Engineer: The target is the flagellar protein FliL from Bartonella, possibly just one domain of it.

Target sequence: MILKKPVAKTSASLIMSDSRMIILPPILTNIMVSEETWIRMEVALVVKSSENISPDMAADISNDFLSFLHQMTIEQVKGPSGLMNLRADLFDSAKIRSNNKISNILISSVVIEQ

Starting antibody Fv: VH: QVQLVQSGAEVKKPGSSVKVSCKASGGSFSNNLISWVRQAPGQGLEWMGWINISSGRTNYAQKFQGRVIITADESSNTAYMELNSLKSEDTAVYYCAKAESSSGGGGYPLLDNYLGIWGQGTMVTVSS VL: DIVLTQTPLSLPVSLGDQASISCRSSQSLLSSFGSSRLHWYLQKPGQSPKLLIYKASDRASGVPDRFSGSGSGTDFTLKISRVEAEDLGVYFCSQFFMFMGATFGAGTKLELK

Backbone model:
């Protein structure tokens, strides 16, 4: 009986192990001042392997995301492309704030309560 | 059609404060961001900050942080810009401008803003 | 900070000339949706600025088709195919990113020779 070694996905594993992620504190806010609608978002920043993001920069990005969510309406999030648009806008925000040091963002959770 | 009407010209002494109003009326609003932009005589345009009239949230240019206060009265659709500790260098025309986007709903990016509608400007002169 | 550099700062023309104005950004203004967040304003003498072009190439309502914008990312151009008297004034390129604010180029004065 011949036992085969499992073949590891080396390129995928190396990418995950070489990539740096900064997990932001959960962002919890109401999305309109006049309504009792709340959004909670969990997100991580993916930093380019040759770059560094200071704690102050991460806080600035987190505050930008909070400010963005405060300006949203429920219709904008729940529309046909709402979450895709949200991710794209937050990613563009992080790229501009960080002077292009962010390669991706990963949104793990978005919860809206009314 | 949205229109922005600003308060009249002001003459101020150094060290004082000025508060300029900007009333938005007419039309449908796709978003409620009002920016303040100034222009010194013979100079270019300088962004000062914005306010979301609906939420009262603000964002200030670093140069004006601590000297500018932007407020709004949602019921009258009016934004205000107050500039404190005036200096002669603050002599300028102060404009309000409303941000617009290609969409107020889903399917379009929320960051695609541009200053589509401008007030007539308010001249503020700071002299002794 | 995003810096916008306009060239030229002064552009003398004769009526009927083609005019071309450049704007260069210190950072890419290309969005994830493929449009560039670069806008053009015209300020005629004694007037407020008015939106001319948004998202690099889209004409604002009522803007004649002799105005065209082009470019992507960092390099942008505004062209006027045949300059008319009402086109004289100062042209500003601008970006507006709500969390970092608006930036304006220094302006290009389009004026008669």
């Amino acid at each position: 009986m011949i036992l085969k070694k499992p073949v590891a996905k080396t390129s995928a594993s190396l990418i995950m192990s070489d990539s740096r992620m900064i997990i932001l504190p959960p962002i919890l806010t109401n999305i309109m001042v006049s309504e009792e609608t709340w959004i909670r978002m969990e997100v991580a920043l993916v930093v380019k392997s040759s770059e560094n993001i200071s704690p102050d920069m991460a806080a600035d990005i987190s505050n930008d995301f909070l400010s963005f969510l405060h300006q949203m309406t429920i219709e904008q999030v729940k529309g046909p492309s709402g979450l895709m648009n949200l991710r794209a806008d937050l990613f563009d925000s992080a790229k501009i704030r960080s002077n292009n040091k962010i390669s991706n963002i990963l949104i793990s959770s978005v919860v809206i309560e009314q | 059609q949205v229109q922005l009407v600003q308060s009249g010209a002001e003459v101020k002494k150094p060290g004082s404060s000025v508060k300029v109003s900007c009333k938005a009326s007419g039309g449908s609003f796709s978003n409620n961001l009002i920016s303040w932009v100034r222009q010194a005589p013979g100079q270019g345009l300088e962004w000062m900050g914005w306010i979301n009239i609906s939420s009262g949230r603000t964002n200030y240019a670093q140069k004006f942080q601590g000297r500018v206060i932007i407020t709004a009265d949602e019921s009258s659709n009016t934004a205000y810009m107050e500039l404190n500790s005036l200096k002669s260098e603050d002599t300028a025309v102060y404009y309000c401008a409303k941000a617009e986007s290609s969409s107020g709903g889903g399917g379009y990016p929320l960051l695609d803003n541009y200053l589509g509608i401008w007030g007539q400007g308010t001249m503020v002169t700071v002299s002794s | 900070d995003i810096v916008l550099t306009q060239t030229p700062l002064s552009l003398p023309v004769s009526l009927g000339d083609q005019a071309s104005i450049s704007c260069r950004s210190s950072q890419s203004l290309l969005s994830s949706f493929g449009s560039s967040r670069l806008h053009w304003y015209l300020q005629k003498p004694g007037q407020s600025p008015k939106l001319l072009i948004y998202k690099a190439s889209d004409r604002a309502s009522g803007v004649p088709d002799r105005f065209s914008g082009s470019g992507s990312g960092t390099d942008f151009t505004l062209k006027i195919s045949r300059v008319e008297a009402e086109d004289l004034g100062v042209y500003f390129c601008s970006q507006f990113f709500m969390f970092m604010g608006a930036t304006f180029g220094a302006g290009t004065k389009l004026e008669l020779k």

What is the site like?

Analyst: It is mostly helical, mixing hydrophobic F68 and I96, polar Q71 and N85, and acidic D89 and D92. Binder residues carry VH or VL, the rest are the target's, and numbering is sequential along each chain. Every structure and binding outcome here is computed, not measured.

Engineer: The first design combines VH L33→G, VH S55→T, VH R57→T and VL F99→Y. What do the original residues touch?

Analyst: VH L33 grazes Q71, VH S55 has no steady partner, and VH R57 meets S67 and hydrogen-bonds to H70. VL F99 contacts D64, S67, F68, S93 and R97. The variant is a poorer predicted binder, so the start remains the running best. With no reliable pose, the cause is unclear.

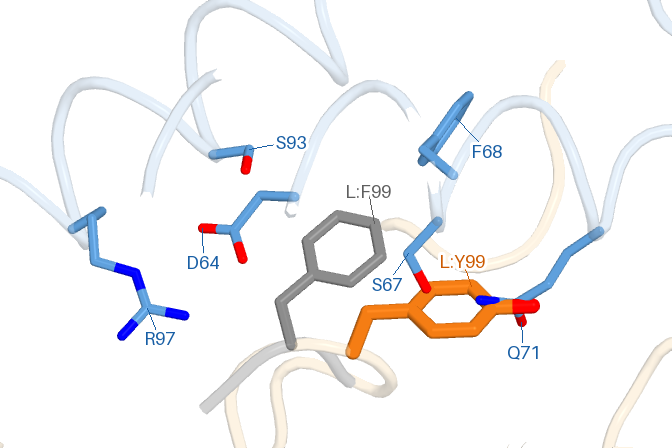
VL F99→Y overlaid on the earlier pose near F68 and R97, with the old side chain gray, the new orange and target residues blue. In every panel, a dashed line is a polar contact in that particular model; the text goes by what most predictions agree on, which may be fewer bonds.

Engineer: What about VH Y108→Q with VL F33→R?

Analyst: VH Y108, in CDR-H3, brushes N85, while VL F33, in CDR-L1, rests on N85 and A88. The modelled interaction gets stronger, making this the running best. The glutamine barely reaches Q76 and D89, but the arginine bonds to N85's backbone and forms a salt bridge with D89. Charge pairing plausibly helps, though neither replacement is isolated.

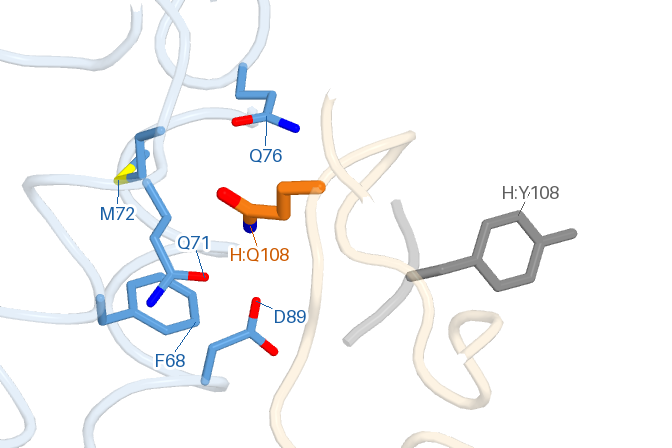
VH Y108→Q near Q76 and D89, the old binder overlaid on the new pose.

Engineer: And VH L110→F with VL R33→G?

Analyst: VH L110 lies against F68, and VL R33 holds N85 and D89. This design is far less likely to bind, by the model, and is dropped. It has no dependable pose. Glycine cannot form the salt bridge, and the ring might also crowd the interface.

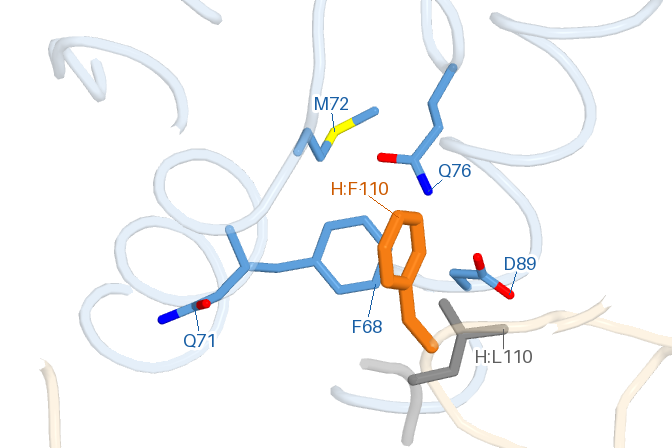
VH L110→F near F68 and M72.

Engineer: VL F97→L alone?

Analyst: That CDR-L3 phenylalanine covers S93 and I96. Predicted binding is about unchanged, so the running best stays. Leucine keeps I96, while neighbouring residues gain contact with F68 and Q71 and lose R97, perhaps an even trade.

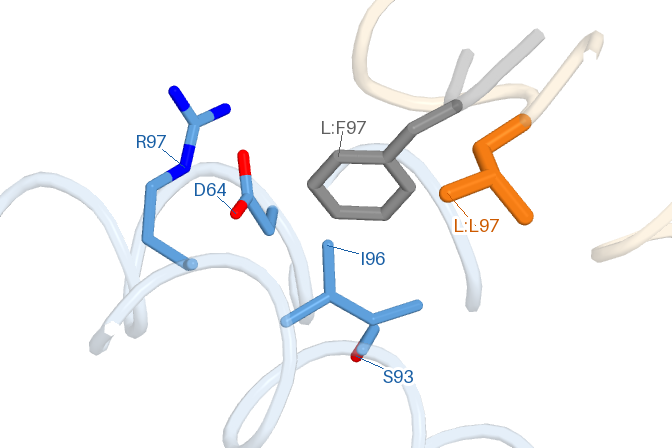
VL F97→L beside S93 and I96.

Engineer: How does VH S55→L fare?

Analyst: This CDR-H2 serine hardly touches H70. The variant is expected to be a stronger binder and becomes the running best. Leucine settles against M32, H70 and Q71, probably burying surface that serine is too small to cover, although VH S54 loses M32.

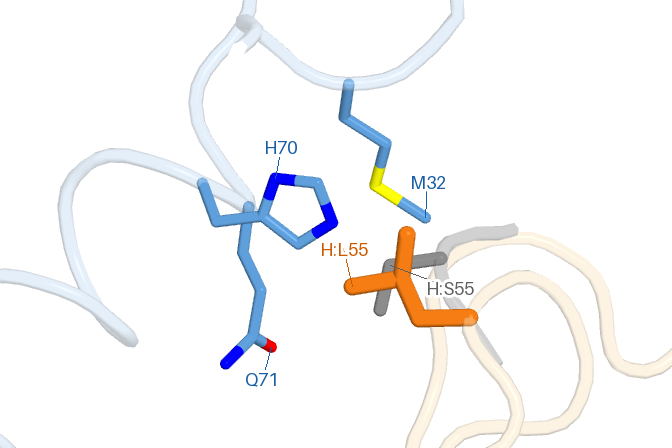
VH S55→L among M32, H70 and Q71.

Engineer: Then VH N31→Y with VH L55→V?

Analyst: VH N31, in CDR-H1, has no steady contact, and VH L55 spans M32, H70 and Q71. The result is a better predicted binder, and both replacements carry forward. Tyrosine reaches M32 and T73. Valine keeps M32 and H70, while VH N52 and VH R57 pack against Q71. The added packing may explain the gain, but the credit cannot be divided.

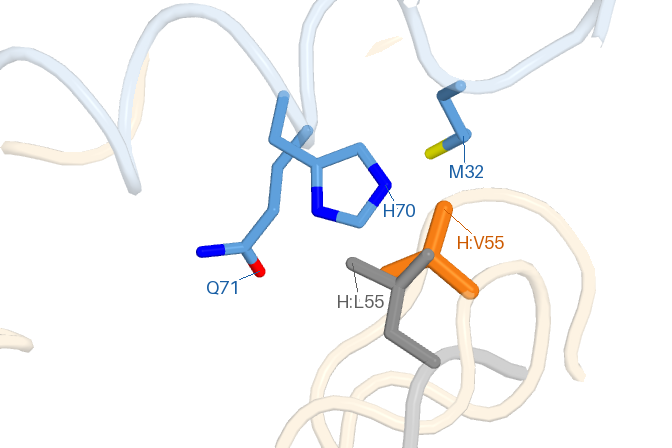
VH L55→V beside M32, H70 and Q71.

Engineer: What does VH S54→T do?

Analyst: The serine touches M32. The modelled interaction holds roughly steady, and the running best keeps serine. Threonine adds V33, and CDR-H3 gains bonds to N85 and D89, so extra contacts evidently need not bring a benefit.

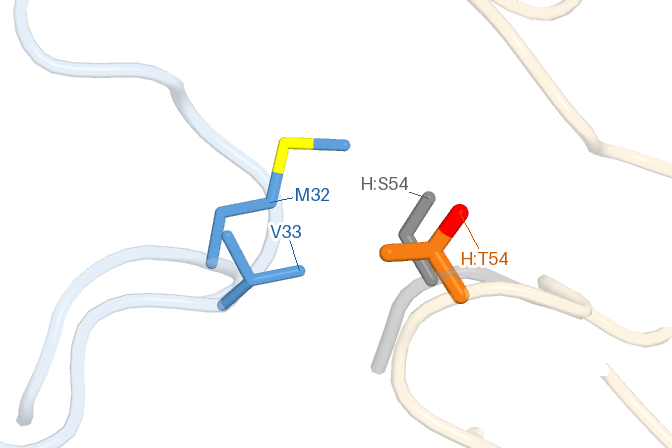
VH S54→T near M32 and V33.

Engineer: And VL R33→G by itself?

Analyst: The arginine hydrogen-bonds to N85 and pairs with D89. Without it, the design is expected to be a much weaker binder, so arginine stays. No trustworthy pose emerges. This isolates the position, suggesting that the side chain anchors the interface, though glycine may also loosen the loop.

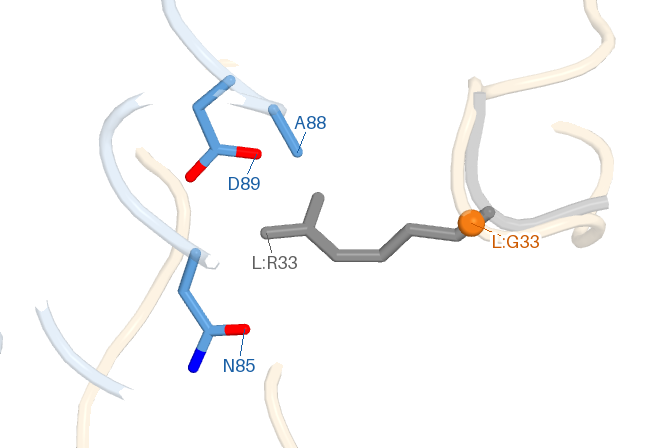
VL R33→G near N85, A88 and D89.

Engineer: Next come VH R57→K, VH Q108→Y, VL S31→D and VL M100→T.

Analyst: VH R57 contacts S67, H70 and Q71, and VH Q108 makes a backbone hydrogen bond with Q76. VL S31 skims D92, and VL M100 leans on R97. The combination is more likely to bind, by the model, and takes over as the running best.

The restored tyrosine now packs against Q76, N85, L86 and D89, hydrogen-bonding to D89 and the backbones of N85 and L86. Lysine keeps only Q71, and threonine keeps R97. The aspartate sits near like-charged D92, normally unfavourable. Tyrosine's network is a plausible contributor, but everything changes together.

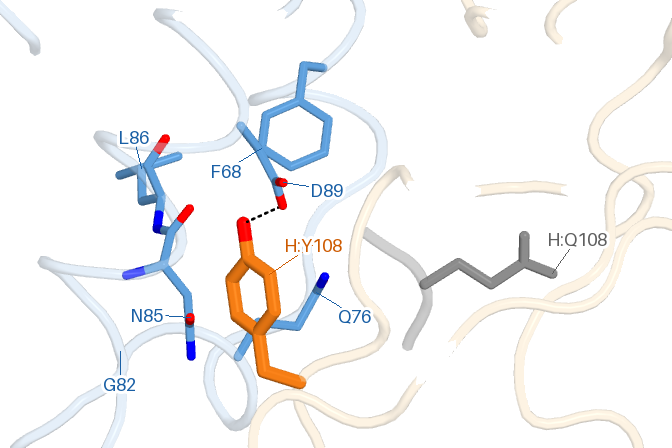
VH Q108→Y near Q76, N85, L86 and D89, the old binder overlaid on the new pose.

Engineer: What about VH V55→L with VH P109→L?

Analyst: The valine contacts M32 and H70, and the CDR-H3 proline rests on Q76. The modelled interaction gets weaker, and neither is kept. VH L55 regains Q71, but VH L109 only grazes the target, and VH Y108 loses its L86 bond. Since leucine suits VH position 55 in an earlier design, suspicion falls on losing proline's rigidity.

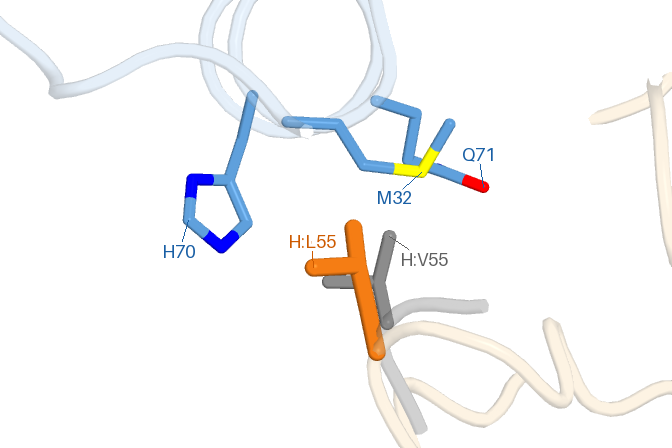
VH V55→L beside M32, H70 and Q71.

Engineer: VL S28→D with VL F97→M?

Analyst: VL S28 just reaches I96, and VL F97 packs against it. This is a far poorer predicted binder, leaving the running best in place. Methionine touches S93 and I96, aspartate finds no steady partner, and CDR-H3 loses bonds to N85 and L86. The local contacts do not explain so large a drop.

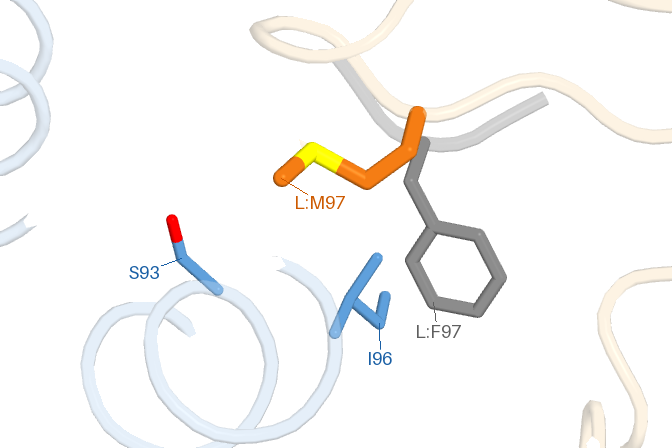
VL F97→M beside S93 and I96.

Engineer: And VH Y108→I with VL F97→H?

Analyst: The tyrosine links Q76, N85, L86 and D89, while the phenylalanine sits on I96. By the model, binding becomes much less likely, and the pair is discarded. Histidine contacts S93 and I96. Isoleucine lies against F68, Q71, M72 and Q76 instead, and neighbouring backbone bonds to N85 and D89 vanish. Hydrophobic packing may not substitute for that polar network, though histidine could contribute.

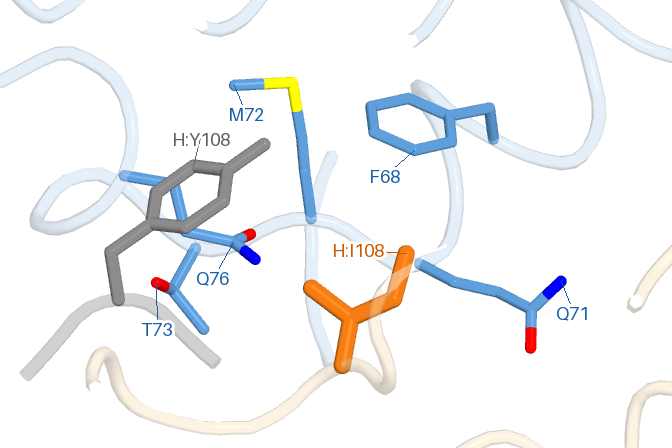
VH Y108→I near F68, Q71, M72 and Q76, the old binder overlaid on the new pose.

Engineer: How about VH P109→L with VL Q27→M?

Analyst: The proline touches Q76. The CDR-L1 glutamine contacts I96 and N99 and bonds to I96's backbone. The variant is expected to be a weaker binder and is set aside. Methionine keeps only the I96 packing, leucine barely meets Q71, and VH Y108 loses bonds to L86 and D89. Both designs lacking this proline lose the L86 bond, hinting that it positions the tyrosine.

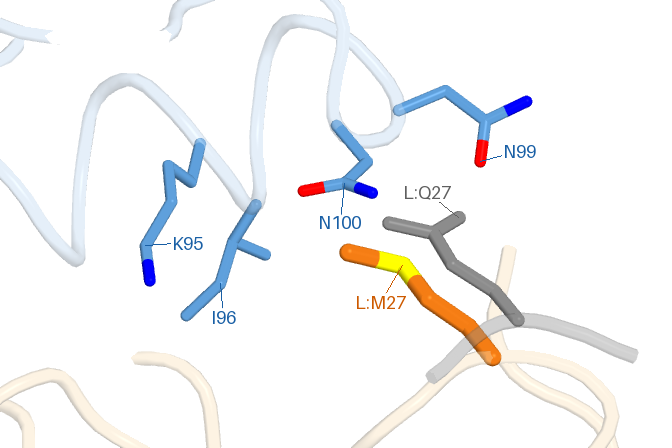
VL Q27→M near I96 and N99.

Engineer: Consider VH S54→I, VH V55→I, VH K57→R and VL T100→D.

Analyst: VH S54 brushes M32, VH V55 contacts M32 and H70, VH K57 meets Q71, and VL T100 meets R97. The modelled interaction gets far weaker, so the running best stands. No credible pose remains to show why. Crowding in CDR-H2 is one possibility.

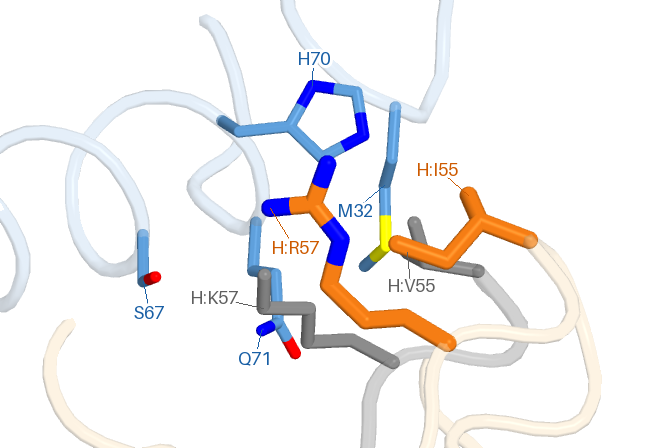
VH V55→I and VH K57→R near M32, S67, H70 and Q71.

Engineer: And VH Y108→T, VL S32→T, VL R33→N and VL T100→V?

Analyst: VH Y108 and VL R33 both engage N85 and D89. VL S32 touches F91 and bonds to D92, and VL T100 lies on R97. This is a much poorer predicted binder and is not kept. VL T32 retains D92 and adds A88 and K95, and valine retains R97. However, VH T108 bonds only to Q76, and VL N33 has no steady contact. Releasing N85 and D89 from both sides is the likeliest cause.

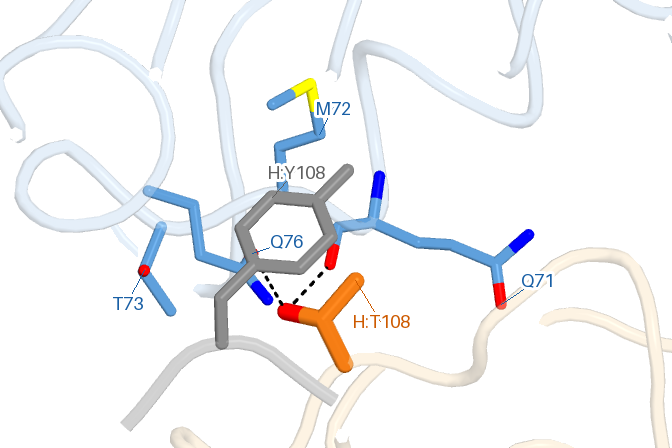
VH Y108→T near Q71, M72 and Q76, the old binder overlaid on the new pose.

Engineer: Which design is best overall?

Analyst: The ninth, a far better predicted binder than the start, with a confidently modelled interface. It carries VH N31→Y, VH S55→V, VH R57→K, VL S31→D, VL F33→R and VL M100→T.

Final sequence: VH: QVQLVQSGAEVKKPGSSVKVSCKASGGSFSYNLISWVRQAPGQGLEWMGWINISVGKTNYAQKFQGRVIITADESSNTAYMELNSLKSEDTAVYYCAKAESSSGGGGYPLLDNYLGIWGQGTMVTVSS VL: DIVLTQTPLSLPVSLGDQASISCRSSQSLLDSRGSSRLHWYLQKPGQSPKLLIYKASDRASGVPDRFSGSGSGTDFTLKISRVEAEDLGVYFCSQFFMFTGATFGAGTKLELK

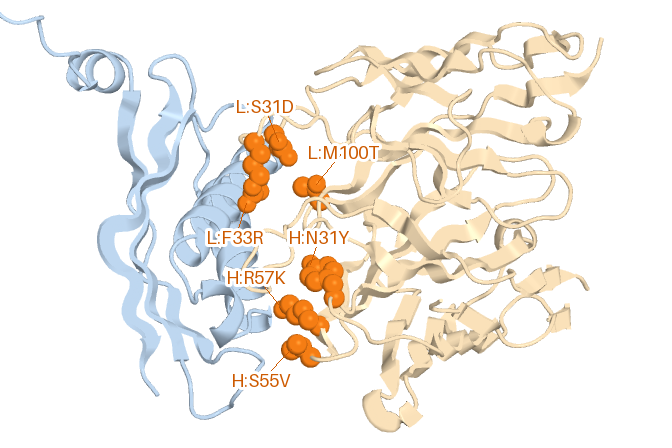
The final complex, target pale blue and binder pale orange, with side chains that differ from the start as orange spheres.

Engineer: So what does this target want?

Analyst: The predictions favor engaging N85 and D89 from both chains, through arginine at VL position 33, the best-supported requirement, and tyrosine at VH position 108, with VH P109 probably holding it in place. They favor valine or leucine at VH position 55 against M32 and H70, and phenylalanine or leucine at VL position 97 against I96. VL S32 and VL R37 supply polar and positive partners for D92, while aromatic VL F99 covers F68. Avoid shortening the VL arginine, and be wary of replacing that tyrosine or proline, even when the substitute makes contacts of its own.